# Fitting a minibinder to a Gordonia response regulator

The binder covers an acid-rich stretch of helix and a neighbouring loop, where a phenylalanine lies between charged residues. This surface belongs to a putative two-component response regulator from Gordonia, and the sequence here may be just one domain.

Target: MSTAPLIVCVDDQREVGSALLRDLEPLTSHFTIVDCTSAAEAWEELEDADSHGRPIALLICDHLMPVETGVEFLTRVRSDFRFRGVHSILLTGMATQADTIEAINAAHLDRYVSKPWDPQRLLTVVEEELTRWVLESGLPTDRFEGCLAGDVIMRESWRDGTELRP

Starting binder, 64 residues: PRFRFSPAEEALLRRMVVMRLAKRRGDEERYYRVRAELTEDPGYPAAYRKAKRSGALDRALERA

Predicted structure:
């Protein structure tokens, strides 16, 4: 349990954090999920975990937060060598707003989830990112049975090369 | 209440400072080498919590 990889959720609204914990509960068989109400609290959790060598798999972070936005926070995390391998998902209420899209691209974030979310869609996206994290980390996928996306595992074993975007 | 550090705890605190200075300098190799040494010591989790609660780690880093 104390060695289970960490999933950190950050949202200043308590009811959102509660909903995340509820909807991601199936993942607690192999991951520890902590919810934080601020970027500062989340940063402390990341540093404490890394200082003890605990793997950090995923950050799920709300975009609109006081003081430091989710994009700003995730950019800061991405720039720190201790957290270079941490995967991220941005939660946003306005996925199509031009300013939000531009910030997502500038921070090189690959995944976002609209609020409010469909629980099955959220779990699928999270499982996909956890699977990529496990594969990139060189960990055996059978350690995480029931928490990973089988289609991602198959796709990565059959990579045929890089295709350019149109 | 005072936080007293045993000689073993003081040695761990010094290594925690070395680890944090390595992070400040971007010295990844040293950071992970020291972290590995710390995480192998069974006294480290308690010493880490004590150093954080007492402010000793922060004060030592401010002087560095």

On the target, the helical patch includes Glu44, Asp48, Asp50, Ser51 and His52, while the loop presents Asp80, Phe81 and Arg82. All structures and binding outcomes here are computed, and only experiments could confirm them.

## Round 1

How do Lys23Leu and Tyr31Ile affect the starting binder?

The variant scores far below it, with no reliable pose. Binder Lys23 (helix 1) normally pairs with target Asp80, and Tyr31 (helix 2) hydrogen-bonds to target Asp50. Hydrocarbon side chains can make neither link, which may explain the drop.

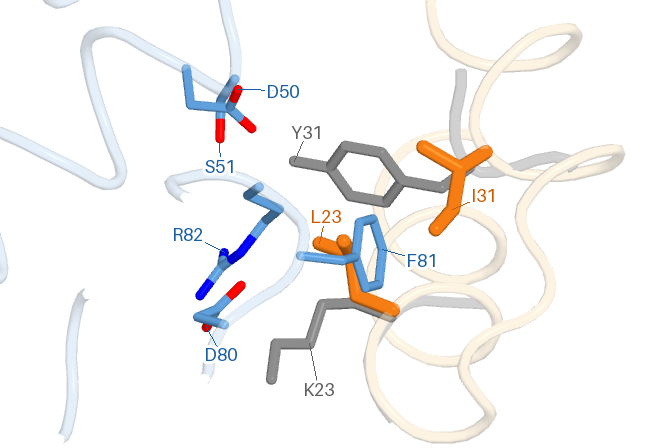
Lys23Leu and Tyr31Ile are overlaid near target Asp50, Asp80 and Phe81, with old side chains gray, new ones orange and target residues blue. These views use one predicted model apiece and draw its polar contacts as dashes; the text counts only contacts that most of the models share.

## Round 2

What about Tyr44Phe and Tyr48Ala in helix 3?

Predicted affinity is far lower, and placement is uncertain. The tyrosines hydrogen-bond to the target's Ser51 backbone and Asp48, respectively. Losing both hydroxyls, plus a ring lying against target His52, probably loosens this helix's hold.

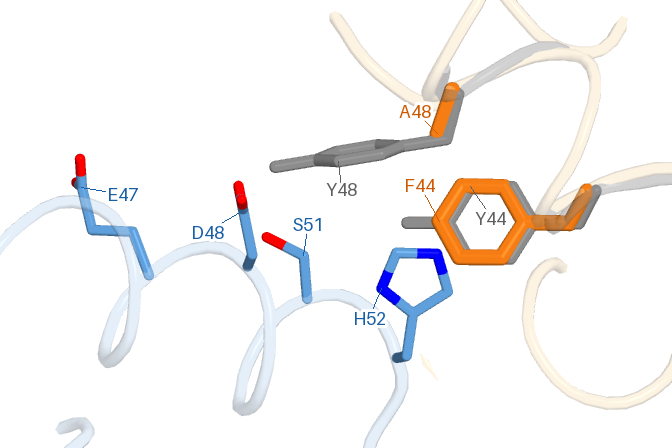
Tyr44Phe and Tyr48Ala are overlaid beside target Asp48, Ser51 and His52.

## Round 3

How do Tyr31Pro and Tyr44Arg fare?

They greatly underperform the start in silico, yielding no dependable pose. The binder gives up rings that rest on target Phe81 and His52, and proline, lacking a backbone NH, may also disrupt helix 2.

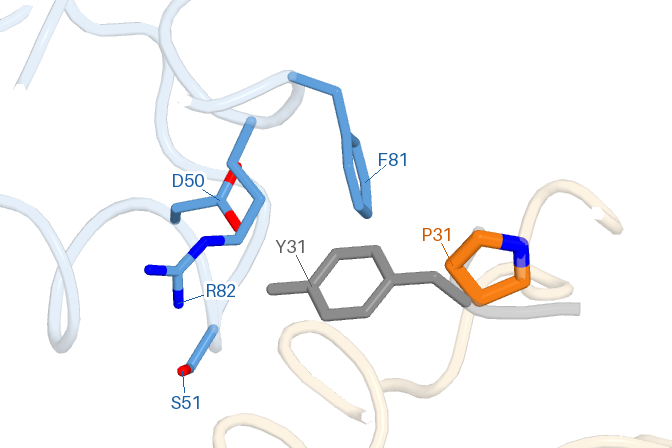
Tyr31Pro is overlaid near target Asp50, Phe81 and Arg82.

## Round 4

What follows from Phe3Tyr and Arg14Ala?

This variant scores above the start and becomes the running best, so both replacements carry forward. Neither position 3 (loop) nor 14 (helix 1) steadily touches the target, before or after, so contacts do not explain the gain.

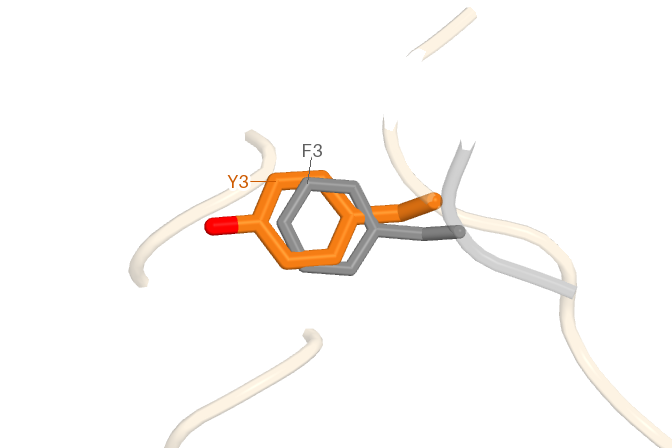
Phe3Tyr appears with no target residue near enough to draw.

## Round 5

How do Arg4Val and Arg35Gln compare with the running best?

They are far inferior by the score. Binder loop position 4 makes no lasting contact either way. In helix 2, Gln35 keeps arginine's hydrogen bond to the target's Asp50 backbone but loses the Asp50 salt bridge and the Ser51 contact. Binder Met19 gains contact with Ser51, but the missing positive charge plausibly matters more.

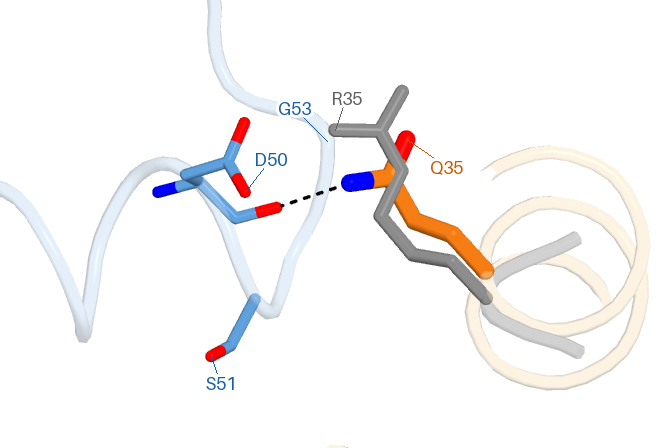
Arg35Gln is shown with target Asp50, Ser51 and Gly53.

## Round 6

What do Arg20Ser and Tyr48Leu do?

By the model, binding becomes much less likely, with no trustworthy pose. Serine removes a helix 1 positive charge near target Arg82, but leucine cannot reproduce tyrosine's hydrogen bond to target Asp48. Any relief from repulsion appears outweighed.

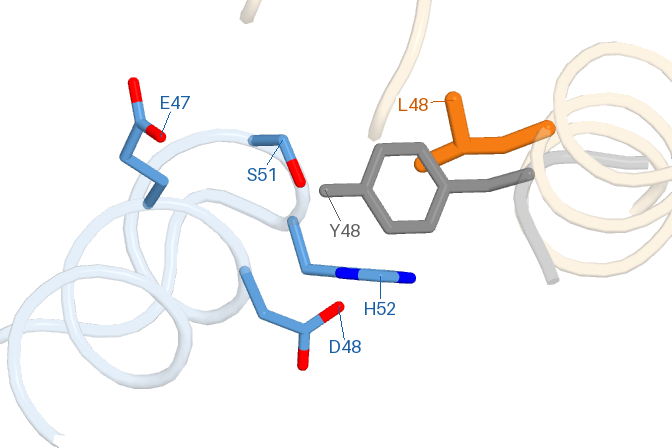
Tyr48Leu is shown with target Asp48, Ser51 and His52.

## Round 7

Where do Tyr31Gly and Thr39Asp lead?

The design scores far below the running best. These helix 2 positions leave their target partners, including Phe81 and His52, and merely graze target Leu64 and Val67 in a different pose. Glycine may weaken the helix, and aspartate may be unwelcome near an acidic surface.

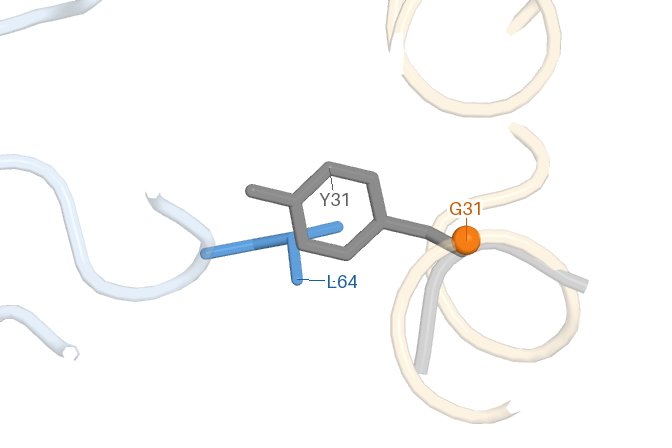
Tyr31Gly is shown in an overlay beside target Leu64.

## Round 8

What happens with Lys23Arg and Glu28Asp?

Predicted affinity falls steeply, and no clear pose emerges. In the running best, binder Lys23 and Glu28 (helix 2) both touch target Phe81 and pair with Asp80 and Arg84, respectively. The replacements preserve charge, suggesting that reach and shape matter here.

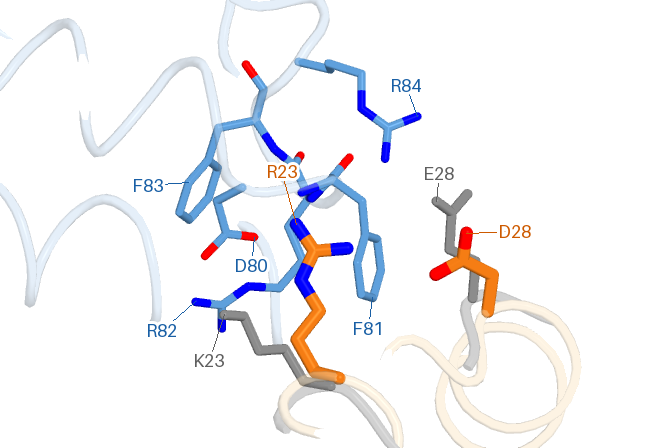
Lys23Arg and Glu28Asp are overlaid near target Asp80, Phe81 and Arg84.

## Round 9

How does the binder respond to Glu28Gln and Tyr48Glu?

It underperforms by a wide margin in silico. Gln28 still touches target Phe81 but loses the Arg84 salt bridge. Glu48 hydrogen-bonds to target His52, yet puts negative charge beside target Asp48, a likely repulsion. Binder Lys52 also loses its bridge to target Glu44.

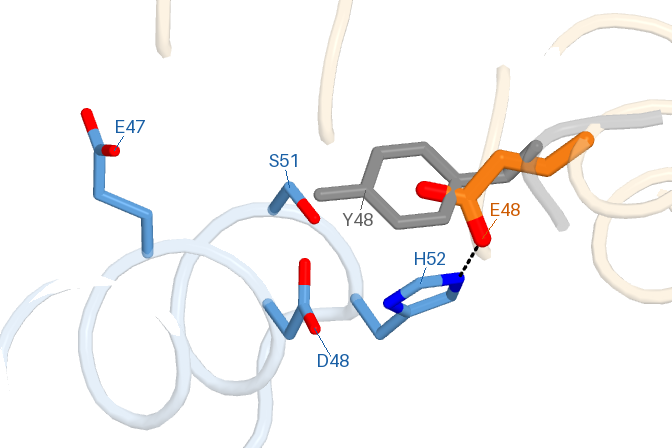
Tyr48Glu appears beside target Asp48 and His52.

## Round 10

What is the effect of Tyr32Leu with Lys52Arg?

The pair scores far lower, leaving the pose unresolved. Binder Tyr32 (helix 2) ordinarily leans on target Phe81, while Lys52 (helix 3) pairs with target Glu44. Either the lost ring or the reshaped cation could be responsible.

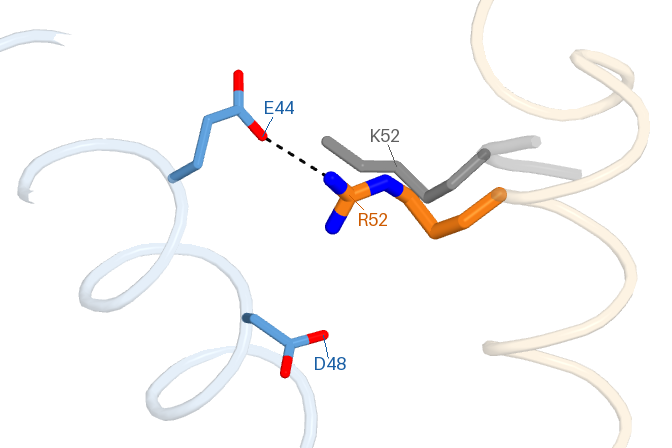
Lys52Arg appears beside target Glu44 and Asp48.

## Round 11

What if Lys52Arg accompanies Tyr44His instead?

Predicted affinity is again much lower, without a reliable placement. Histidine may be too short for tyrosine's hydrogen bond to the target's Ser51 backbone, though Lys52Arg, shared with round 10, could also be the cause.

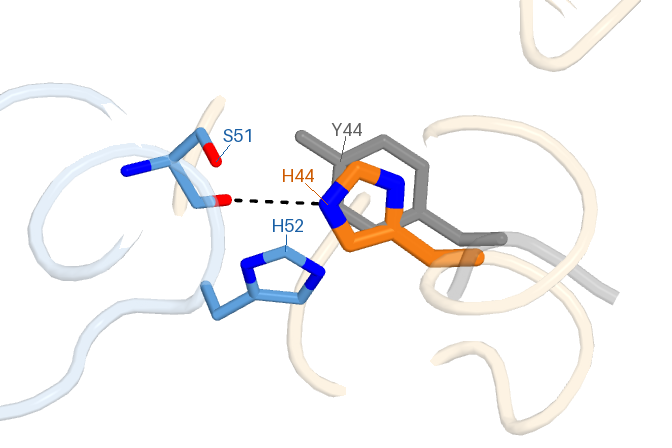
Tyr44His is shown with target Ser51 and His52.

## Round 12

How do Glu28Lys and Tyr44Phe perform together?

They are far inferior by the score, and the pose is uncertain. Lysine reverses the charge facing target Arg84, while phenylalanine lacks the hydroxyl that reaches target Ser51. Neither effect is isolated.

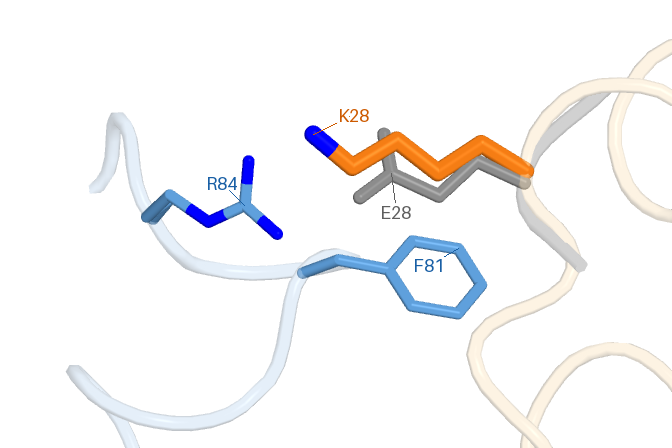
Glu28Lys is overlaid near target Phe81 and Arg84.

## Round 13

What comes of Arg20Phe and Lys52Tyr?

The model finds binding much less likely and cannot place the binder firmly. As in round 6, removing the charge near target Arg82 brings no net benefit. Tyrosine cannot keep lysine's salt bridge to target Glu44, a possible cost.

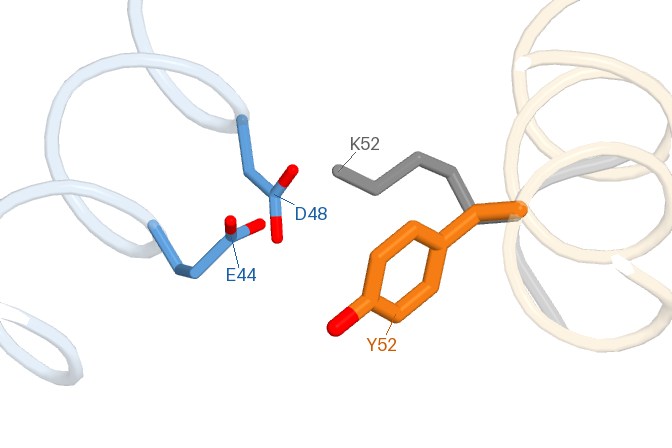
Lys52Tyr is overlaid near target Glu44 and Asp48.

## Round 14

How do Lys23His and Tyr48Trp fare?

They outperform the running best in silico, and both are kept. His23 trades the salt bridge to target Asp80 for hydrogen bonds to Asp80 and Arg82, while still touching Phe81. Mostly neutral, histidine may suit this mixed-charge loop by avoiding repulsion from Arg82. Trp48 preserves the hydrogen bond to target Asp48 and contact with Ser51 and His52. Either replacement could supply the gain.

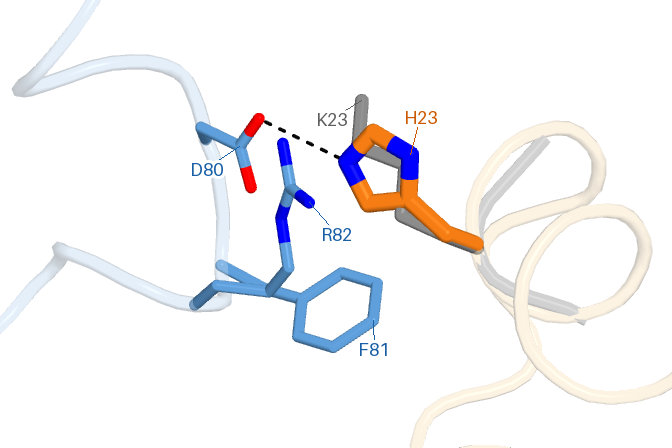
Lys23His appears with target Asp80, Phe81 and Arg82.

## Round 15

What about Glu28Ser with Trp48Tyr?

Predicted affinity is higher, making this the running best. Ser28 retains contact with target Phe81 without bridging to Arg84, so that bridge seems dispensable here. Restored Tyr48 lies against target Asp48 as well as hydrogen-bonding to it, and binder Lys52 gains a salt bridge there. These contacts may help, although the replacements are not tested separately.

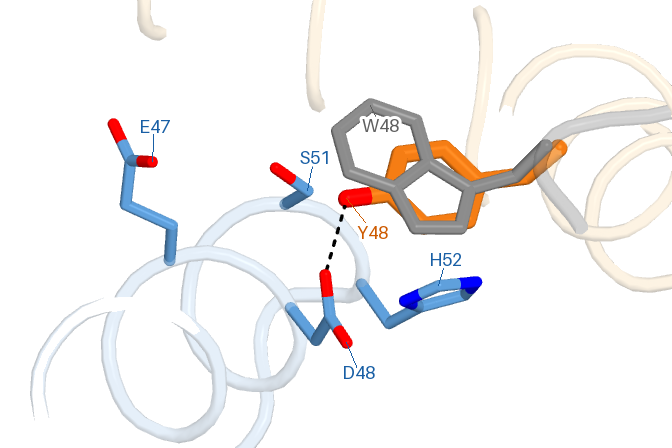
Trp48Tyr appears with target Asp48, Ser51 and His52.

## Round 16

What results from His23Tyr and Thr39Leu?

The variant scores far below the running best. Tyr23 keeps histidine's target partners and Leu39 still touches target His52, so their own contacts explain little. Elsewhere, binder Arg35 loses contact with target Gly53, and binder Tyr44 with His52, suggesting that added bulk disturbs the fit.

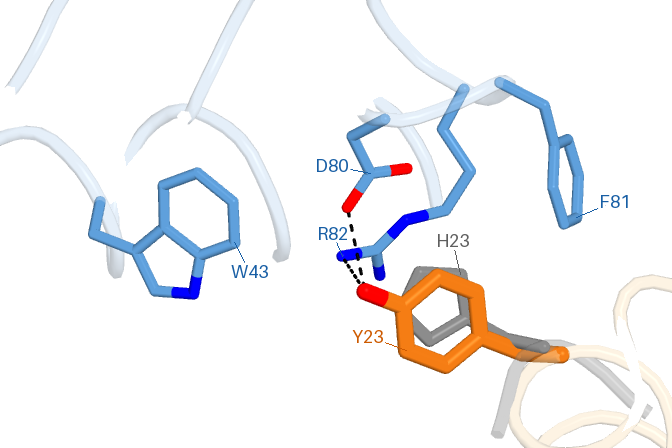
His23Tyr is shown with target Trp43, Asp80, Phe81 and Arg82.

## What this target wants

The best design comes from round 15. It carries Phe3Tyr, Arg14Ala, Lys23His and Glu28Ser, and scores far above the start.

Final binder: PRYRFSPAEEALLARMVVMRLAHRRGDSERYYRVRAELTEDPGYPAAYRKAKRSGALDRALERA

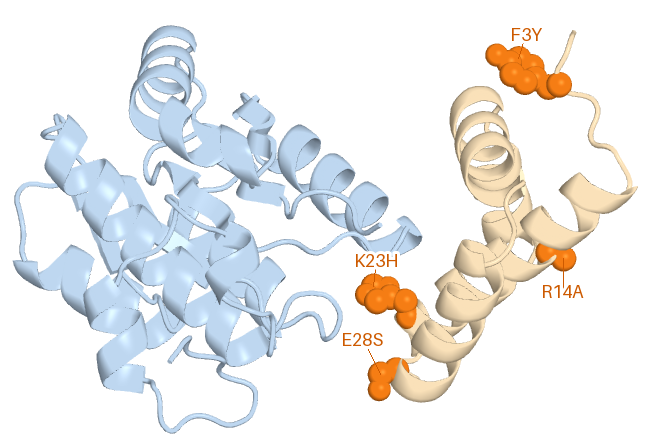
The final complex shows the target in pale blue and the binder in pale orange, with side chains changed from the start as orange spheres.

Against the target's acidic helix, the predictions favor hydrogen-bonding rings and positive charges. Binder Tyr31, Tyr44 and Tyr48 reach target Asp50, the Ser51 backbone and Asp48, respectively, with tryptophan also workable at binder position 48. Binder Arg35 pairs with Asp50, and Lys52 with Glu44 and Asp48. Binder Met19 and Thr39 fill in against Ser51 and His52.

At the target's loop, they favor histidine at binder position 23, hydrogen-bonding to both Asp80 and Arg82, with binder Ser28, Tyr31 and Tyr32 gathered around Phe81.

Because replacements come in pairs, each preference is an inference. Still, the predictions favor avoiding combinations that strip the interface tyrosines of rings or hydroxyls, neutralize Arg35, replace Lys52, enlarge positions 23 and 39 together, put proline or glycine in helix 2, or set an acid opposite target Asp48.